# Antibody Fv design against a Clostridium perfringens sortase domain protein

The target is a sortase domain-containing protein from Clostridium perfringens, and the sequence used may be just one domain of it.

Target: MEKEKKSTFEIFSVYQENAKDLESEIKTKFSNKEDYEKYLKEQEAKSLFKRDGIDLNSNDRILTLITCGYDFVNARIVVVAKEID

Starting Fv: VH: QVQLQQWGAGLLKPSETLSLTCAVYGVSSSTYILYWIRQPPGKGLEWIGEINHYGSTNYNPSLKSRVTISVDTSKNQFSLKLSSVTAADTAVYYCARLDFILDESGFHVPNIWGQGTMVTVSS VL: DIQMTQSPSSLSASVGDRVTITCRASQSINGFLNWYQQKPGKAPKLLIYATAFLQSGVPSRFSGSGSGTDFTLTISSLQPEDFATYYCQQHNRDSSTFGQGTKLEIK

Co-folded model of the target and the binder:
């Protein structure tokens, strides 16, 4: 039996964004660790739910989930979580 | 399933402190926000405040001087204290989980409420 | 503080009717706008979150729309189980505010 890997994630940001703005809001390339840490803090600051207390740094791996739009709706829900373990 | 169970005294005299507890059962995720919401008889819902699993709080500004929300993470128990009560504080009080969660089942938008506690403040 | 004002405060309708309930914010919201259904003696039930997203298990006859300060909940064809009180809620990082409610009654 192949070993099953389990990854645990902690949500640190949930926000709503217009679909046309998602490309500029969601980054996949970073010039250095400081650029990445700035991005993580900006994503947390966008959260509509208070998640203070979480420690975000350049070593964190993150998962970004974006909901599909409903008919006639251009808004998306963005959920950002960091891997713990 | 995640469930919320609440308890505390339901009859108070003016100037006493309301004290309610909400226990969280069946949690598969360690990260969540717990909300306290009240509803006076025949009236609408009023947000009292919230607390995250780190102990960070937000309070309704109209109640902030009288309200304290706290957590005992070892027991998964949350408390609401509202000091100096008056008849205007008579209401059904709810705890609730209304934030977003990510667990083994994927992304969920919870709508989990405690059973409610009727608190009556005598006139 | 953001105030949420619902219109109408009460409404009489028949099964099969199309019903629209509105919620107006005192200033443009930067947050989620949610809709709840509440029946007597019960806790509220989430119907719509983030303006237009249906909660799991909610019938497709419910829909939401709006932006800025003006939001609507629509029931396209009213069913007997839809007679209840409806609340909008604004939630952001700093606060949460409910509308005063709209009571939907049988005509």
């Amino acid at each position: 039996m192949e070993k099953e890997k389990k990854s645990t994630f902690e949500i640190f940001s949930v926000y709503q964004e217009n679909a046309k703005d998602l490309e500029s809001e969601i980054k996949t390339k970073f010039s250095n660790k400081e650029d990445y840490e700035k991005y993580l803090k900006e994503q947390e600051a966008k959260s509509l739910f208070k998640r203070d207390g979480i420690d975000l740094n350049s070593n964190d791996r993150i998962l970004t989930l974006i909901t599909c739009g409903y008919d006639f709706v251009n808004a998306r829900i963005v959920v950002v979580a960091k891997e713990i373990d | 399933q995640v469930q919320l169970q609440q308890w505390g005294a339901g009859l108070l005299k003016p100037s006493e402190t309301l004290s309610l507890t909400c226990a969280v059962y069946g949690v598969s995720s360690s990260t969540y926000i717990l909300y306290w919401i009240r509803q006076p008889p025949g009236k609408g819902l009023e947000w009292i405040g919230e607390i995250n699993h780190y102990g960070s709080t937000n309070y309704n500004p109209s109640l902030k001087s009288r309200v304290t929300i706290s957590v005992d993470t070892s027991k998964n128990q949350f408390s609401l204290k509202l000091s100096s009560v008056t008849a205007a504080d008579t209401a059904v009080y709810y705890c609730a989980r209304l934030d977003f969660i990510l667990d083994e089942s994927g992304f969920h938008v919870p709508n989990i409420w405690g059973q409610g506690t009727m608190v009556t403040v005598s006139s | 503080d953001i105030q949420m004002t619902q219109s109408p405060s009460s409404l009489s309708a028949s099964v099969g009717d199309r019903v629209t309930i509105t919620c107006r914010a005192s200033q443009s919201i930067n947050g989620f706008l949610n809709w709840y259904q509440q029946k007597p003696g019960k806790a509220p039930k989430l119907l719509i979150y983030a303006t237009a997203f249906l909660q799991s298990g909610v019938p497709s006859r419910f829909s939401g729309s709006g932006s800025g300060t003006d939001f609507t909940l629509t029931i396209s064809s009213l069913q007997p189980e839809d007679f209840a009180t409806y609340y909008c809620q604004q939630h952001n990082r700093d606060s949460s505010t409910f509308g005063q409610g709209t009571k939907l009654e049988i005509k």

The site combines hydrophobic strand residues (Ile11, Val14, Ile77, Val79) with a loop in which Leu48 and Phe49 precede the charged Lys50, Arg51 and Asp52. Numbering runs sequentially along each chain, and antibody residues are marked heavy-chain or light-chain. Nothing here is measured: all structures and effects on binding are computed predictions.

## Step 1: light-chain Ala52Asp

Light-chain Ala52, in CDR-L2, rests against target Val73. The predicted effect of Ala52Asp on binding is neutral, and it is not kept. The aspartate finds no lasting partner, which suggests the Val73 contact matters little.

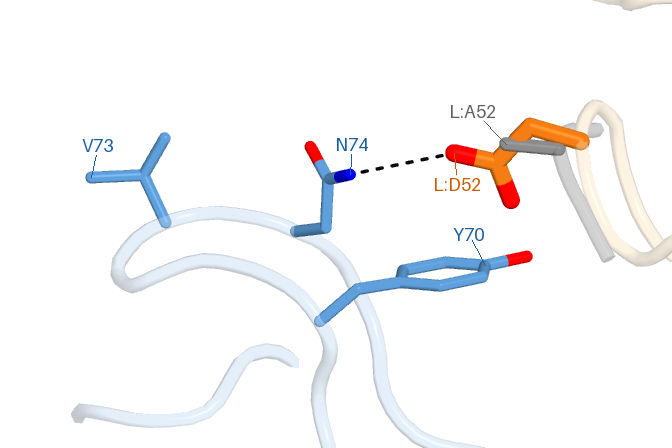
Light-chain Ala52Asp near target Tyr70, Val73 and Asn74, with the old side chain gray, the new one orange and target residues blue. Throughout, dashed lines are the polar contacts of just the one model drawn; the discussion ignores those that don't recur across predictions.

## Step 2: heavy-chain Tyr54Phe + Val109Ile

Heavy-chain Tyr54 (CDR-H2) hydrogen-bonds to target Glu10 and lies against Gly53 and Ile54, while heavy-chain Val109 (CDR-H3) has no stable target contact. The Tyr54Phe + Val109Ile variant gains predicted affinity and becomes the best design so far.

Phenylalanine keeps the packing but lacks the hydroxyl for Glu10, and the new isoleucine stays off the target. Elsewhere, heavy-chain Phe107 reaches target Leu65 and light-chain Phe53 reaches target Thr67. This packing may explain the gain, but neither mutation can be credited alone.

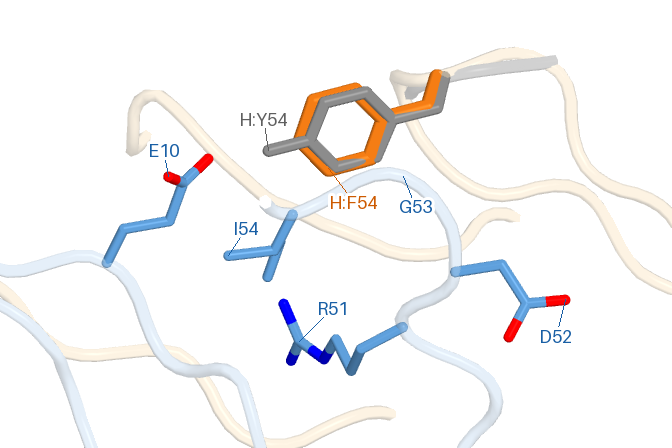
Heavy-chain Tyr54Phe with target Glu10, Gly53 and Ile54.

## Step 3: heavy-chain Tyr35Trp

Heavy-chain Tyr35 (CDR-H1) grazes target Phe49. The Tyr35Trp variant is expected to bind far more weakly than the best design so far and is dropped. It cannot be placed reliably on the target, so its contacts are unknown. The larger indole may simply lack room.

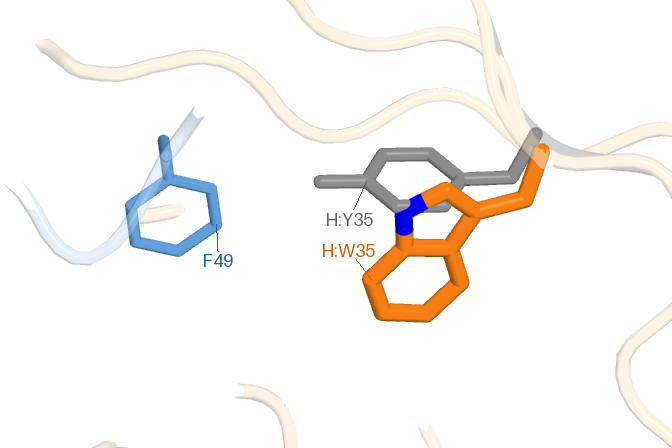
Heavy-chain Tyr35Trp near target Phe49, with the variant overlaid on the earlier design's pose.

## Step 4: heavy-chain Tyr32Asp

Heavy-chain Tyr32 (CDR-H1) makes only marginal contact with target Arg51. Tyr32Asp impairs modelled binding and is set aside. The aspartate forms no salt bridge or other steady contact, and heavy-chain Asn52 loses its hydrogen bond to the target Lys50 backbone. The short acid probably cannot reach the arginine, and the ring may have been supporting its own loop.

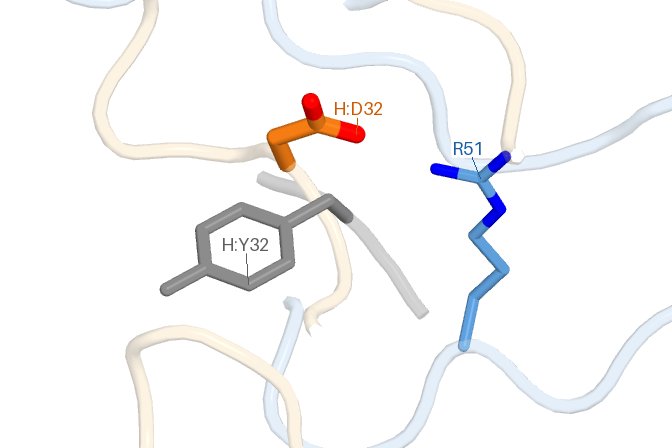
Heavy-chain Tyr32Asp beside target Arg51.

## Step 5: light-chain Leu33Tyr

Light-chain Leu33 (CDR-L1) has no persistent contact with the target. The computed binding outlook for Leu33Tyr is positive, and the mutation is carried forward. The tyrosine does not engage the target either, though heavy-chain Ile33 now meets target Arg51. The contacts offer no direct explanation, and an effect on loop positioning is one possibility.

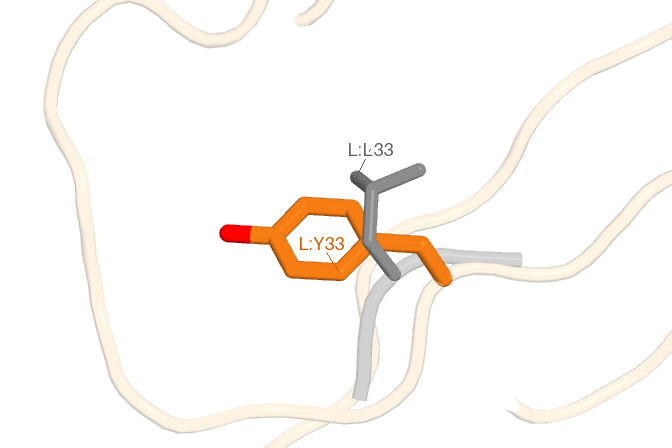
Light-chain Leu33Tyr, with no target residue near enough to be drawn.

## Step 6: heavy-chain Asp99Asn

Heavy-chain Asp99 (CDR-H3) forms a salt bridge with target Arg51 and sits against Phe49. The Asp99Asn variant loses a great deal of predicted affinity, so the aspartate stays.

Asparagine holds neither contact, and heavy-chain Ile33 also parts from target Arg51. Because the amide is nearly the same size as the acid, the lost charge is the likely cause.

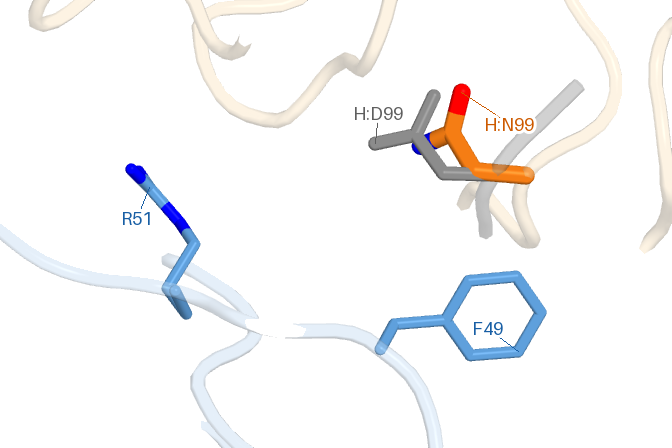
Heavy-chain Asp99Asn with target Phe49 and Arg51.

## Step 7: heavy-chain Leu102Asn

Heavy-chain Leu102 (CDR-H3) nestles against target Phe9 and Ile11. The Leu102Asn variant is predicted to bind much more weakly than the best design so far and is discarded.

Asparagine still touches Ile11 and adds a hydrogen bond to the Phe9 backbone, while light-chain Phe32 loses target Ile77. The new bond probably cannot repay the cost of putting a polar amide on a greasy surface.

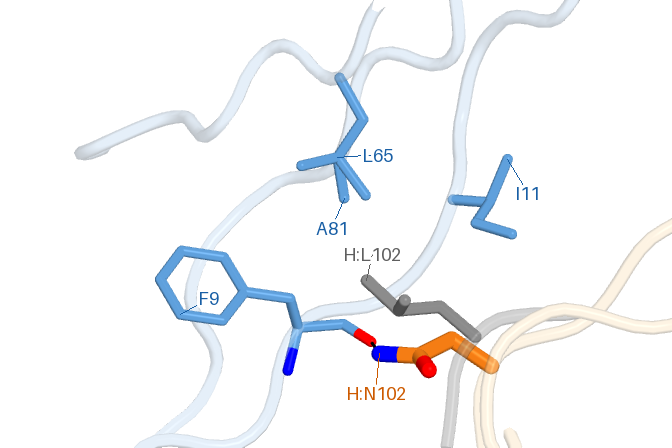
Heavy-chain Leu102Asn among target Phe9, Ile11, Leu65 and Ala81.

## Step 8: heavy-chain Phe54Tyr

Heavy-chain Phe54 lies against target Gly53 and Ile54, and this mutation restores the starting residue. Phe54Tyr leaves predicted binding about where it is, so phenylalanine remains.

The hydroxyl bonds to target Glu10 again, but heavy-chain Ser30 loses its own bond to that residue, perhaps an even trade. Removing the hydroxyl may therefore not have driven the gain in step 2 by itself.

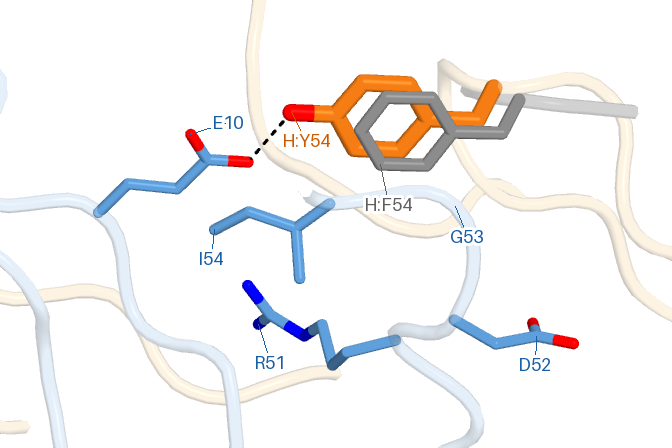
Heavy-chain Phe54Tyr near target Glu10, Gly53 and Ile54.

## Step 9: light-chain Asn92Trp

Light-chain Asn92 (CDR-L3) just brushes target Leu48. The predicted outlook for Asn92Trp is strongly negative, and it is not adopted.

Tryptophan does pack against Leu48, and light-chain Arg93 gains hydrogen bonds to the target backbone. However, heavy-chain Ser30, Ile33 and Asn52 lose contacts with target Glu10, Phe49 and Lys50, respectively. The bulky ring seems to make its contact at the heavy chain's expense.

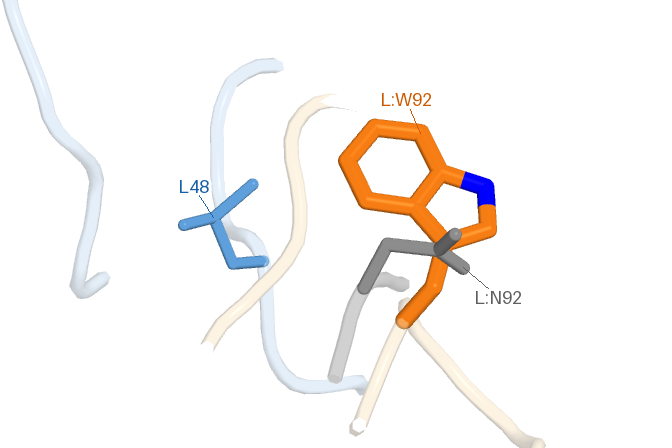
Light-chain Asn92Trp beside target Leu48.

## Step 10: light-chain Gly31Ala + His91Arg

Light-chain Gly31 (CDR-L1) skims target Gln16 and Leu48. Light-chain His91 (CDR-L3) hydrogen-bonds to the target Leu48 backbone and touches Phe49. The Gly31Ala + His91Arg variant loses modelled affinity, and neither mutation is kept.

Alanine remains as peripheral as glycine. Arginine retains Phe49 but gives up the backbone bond, a plausible cause of the loss, although the pair is not tested separately.

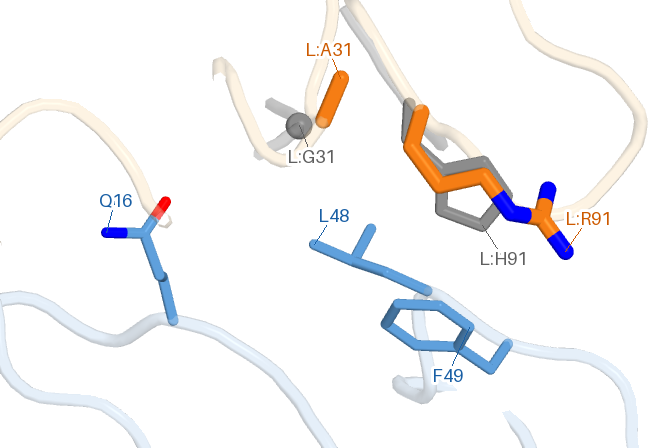
Light-chain Gly31Ala + His91Arg with target Gln16, Leu48 and Phe49.

## Step 11: heavy-chain Thr31Leu

Heavy-chain Thr31 (CDR-H1) sits against target Glu10 and hydrogen-bonds to it through both backbone and side chain. The Thr31Leu variant is expected to bind more strongly than the best design so far and takes its place.

Leucine contacts target Ile11 instead, and the antibody shifts on the target. Heavy-chain Ile33 gains target Leu48, while heavy-chain His53 and Phe54 both meet target Phe49. Hydrogen bonds from heavy-chain Ser30 to target Glu10 and from heavy-chain Asn52 to the target Asp52 backbone disappear. Covering more hydrophobic surface appears to outweigh these polar losses.

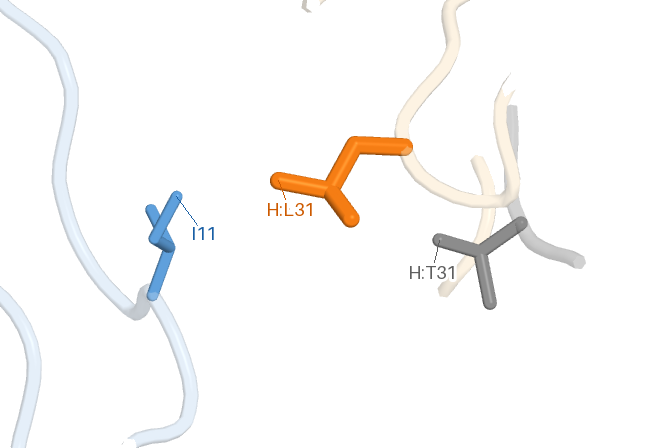
Heavy-chain Thr31Leu near target Ile11, with the old binder overlaid on the new pose.

## Step 12: light-chain Asn30Ala + Tyr49Trp

Light-chain Asn30 (CDR-L1) lightly touches target Lys46, and light-chain Tyr49, in the framework, rests on target Ile77. Asn30Ala + Tyr49Trp weakens computed binding and is left behind.

Alanine has no stable contact, while tryptophan keeps Ile77. Light-chain Phe32, Ala50 and Phe53 lose target Ile77, Gln16 and Thr67, respectively. The larger ring may crowd its neighbours, though the alanine could also contribute.

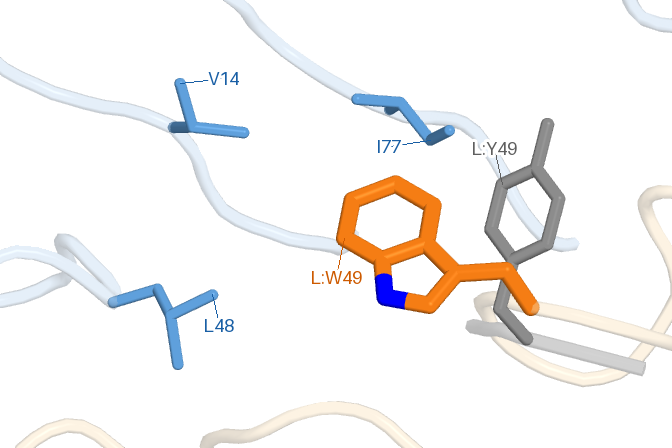
Light-chain Tyr49Trp with target Val14, Leu48 and Ile77.

## Step 13: heavy-chain Asn52Ile + light-chain Phe53His

Heavy-chain Asn52 (CDR-H2) hydrogen-bonds to the target Lys50 backbone. Light-chain Phe53 (CDR-L2) covers target Thr67, Ala75, Arg76 and Ile77. The modelled binding outlook for Asn52Ile + Phe53His is negative, so both old residues stay.

Isoleucine replaces the backbone bond with packing against target Phe49 and Lys50. Histidine hydrogen-bonds to Thr67 and keeps Arg76 and Ile77, but loses Ala75. Either the missing backbone bond or the more polar ring could be responsible.

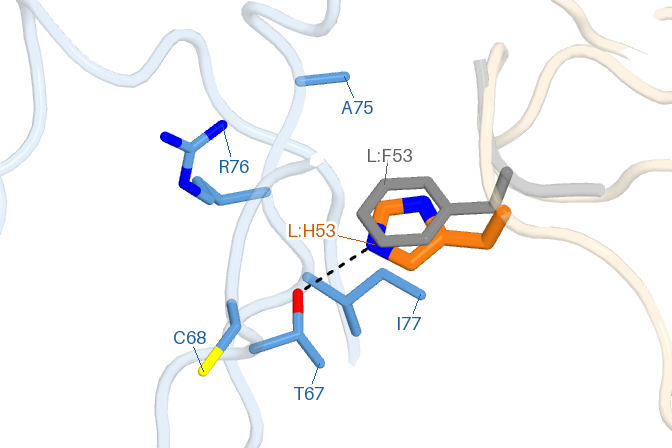
Light-chain Phe53His with target Thr67, Ala75, Arg76 and Ile77.

## Step 14: heavy-chain Leu31Arg + Phe54Tyr

Heavy-chain Leu31 touches target Ile11, and heavy-chain Phe54 now lies against target Phe49 and Arg51. The Leu31Arg + Phe54Tyr variant loses predicted affinity and is not retained.

The pose moves, with the new arginine forming a salt bridge to target Glu10 and a hydrogen bond to the Asp52 backbone. The tyrosine settles on target Asp52 and Gly53. Heavy-chain Ile33 and His53 let go of target Leu48 and Phe49, and the added polar contacts apparently do not make up for that packing.

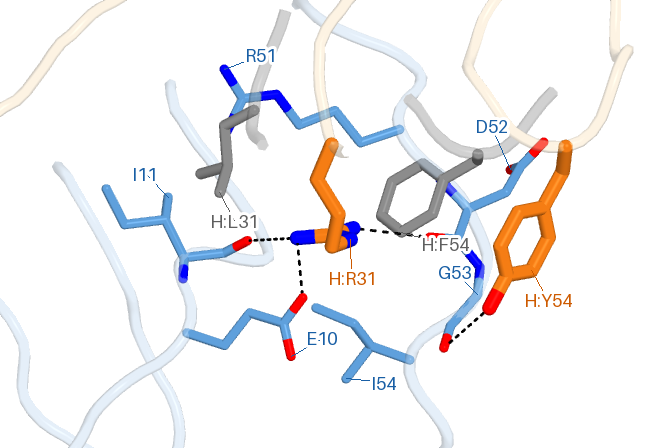
Heavy-chain Leu31Arg + Phe54Tyr near target Glu10, Ile11, Arg51 and Asp52, with the old binder overlaid on the new pose.

## Step 15: heavy-chain Phe107Tyr + light-chain Phe53Leu

Heavy-chain Phe107 (CDR-H3) sits on target Val14, Ile77 and Val79, while light-chain Phe53 spans target Thr67, Ala75, Arg76 and Ile77. The Phe107Tyr + Phe53Leu variant is expected to bind more weakly than the best design so far and is dropped.

Tyrosine exchanges Val14 for Thr67, and leucine reaches only Ala75 and Ile77. A hydroxyl on a hydrophobic patch and the smaller leucine's reduced coverage are both plausible costs.

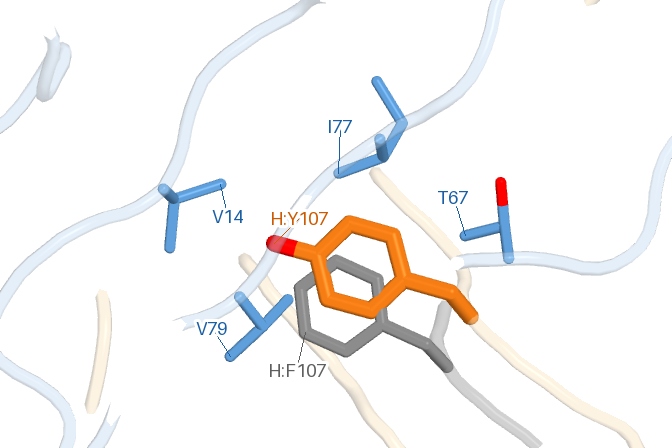
Heavy-chain Phe107Tyr among target Val14, Thr67, Ile77 and Val79.

## Step 16: heavy-chain Phe54Tyr

The mutation from step 8 recurs, this time with heavy-chain Phe54 against target Phe49 and Arg51. Here Phe54Tyr impairs predicted binding, and phenylalanine is kept.

Tyrosine hydrogen-bonds to target Glu10 and returns to Gly53 and Ile54 as the pose shifts. Heavy-chain Leu31, Ile33 and His53 lose target Ile11, Leu48 and Phe49, respectively. The hydroxyl seems to favor the earlier pose, which would cost nothing in step 8 but now undoes the packing gained in step 11.

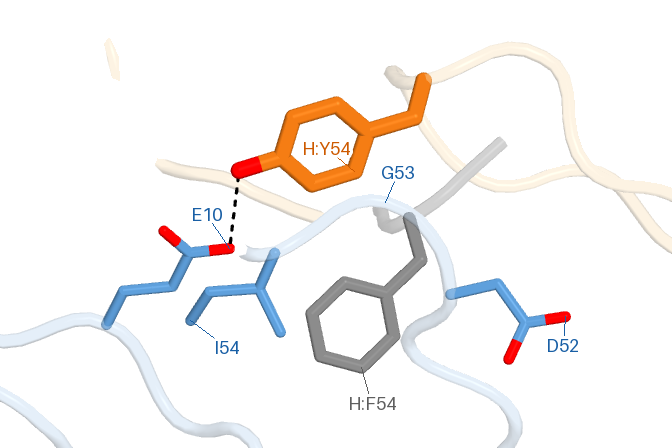
Heavy-chain Phe54Tyr with target Glu10, Asp52, Gly53 and Ile54, with the old binder overlaid on the new pose.

## Heavy-chain Thr31Leu + Tyr54Phe + Val109Ile + light-chain Leu33Tyr

The best design overall comes from step 11. It is predicted to bind far better than the starting Fv, with moderate confidence in the modelled interface.

Final Fv: VH: QVQLQQWGAGLLKPSETLSLTCAVYGVSSSLYILYWIRQPPGKGLEWIGEINHFGSTNYNPSLKSRVTISVDTSKNQFSLKLSSVTAADTAVYYCARLDFILDESGFHIPNIWGQGTMVTVSS VL: DIQMTQSPSSLSASVGDRVTITCRASQSINGFYNWYQQKPGKAPKLLIYATAFLQSGVPSRFSGSGSGTDFTLTISSLQPEDFATYYCQQHNRDSSTFGQGTKLEIK

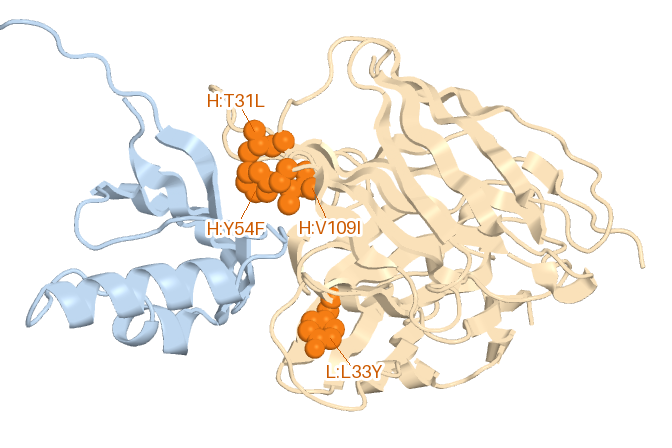
The final complex, with the target pale blue, the binder pale orange and side chains that differ from the start as orange spheres.

## What the predictions favor at this site

The predictions favor hydrophobic coverage of two patches. Heavy-chain Ile33, His53, Phe54 and Phe100, with light-chain Phe32 and His91, gather around target Leu48 and Phe49. Heavy-chain Phe107 and light-chain Tyr49 and Phe53 cover the strands around target Ile77. Leucine at heavy-chain position 31, facing target Ile11, and a ring without a hydroxyl at heavy-chain position 54 appear to support this arrangement.

Polar anchors complete the interface: heavy-chain Asn52, Ser56, Thr57 and Asn58 hydrogen-bond to target Lys50, and light-chain Arg93 pairs with target Glu44. In the earlier pose, the charge of heavy-chain Asp99 and the hydrophobic heavy-chain Leu102 are strongly preferred over asparagine. Both are sensible to keep, although neither shows a steady contact in the final model.

The predictions argue against tryptophan at heavy-chain position 35 or light-chain position 92, and aspartate at heavy-chain position 32. Paired mutations caution less firmly against replacing the aromatics around target Ile77. Above all, they disfavor adding a hydrogen bond or salt bridge to target Glu10 when it costs packing on Ile11, Leu48 and Phe49.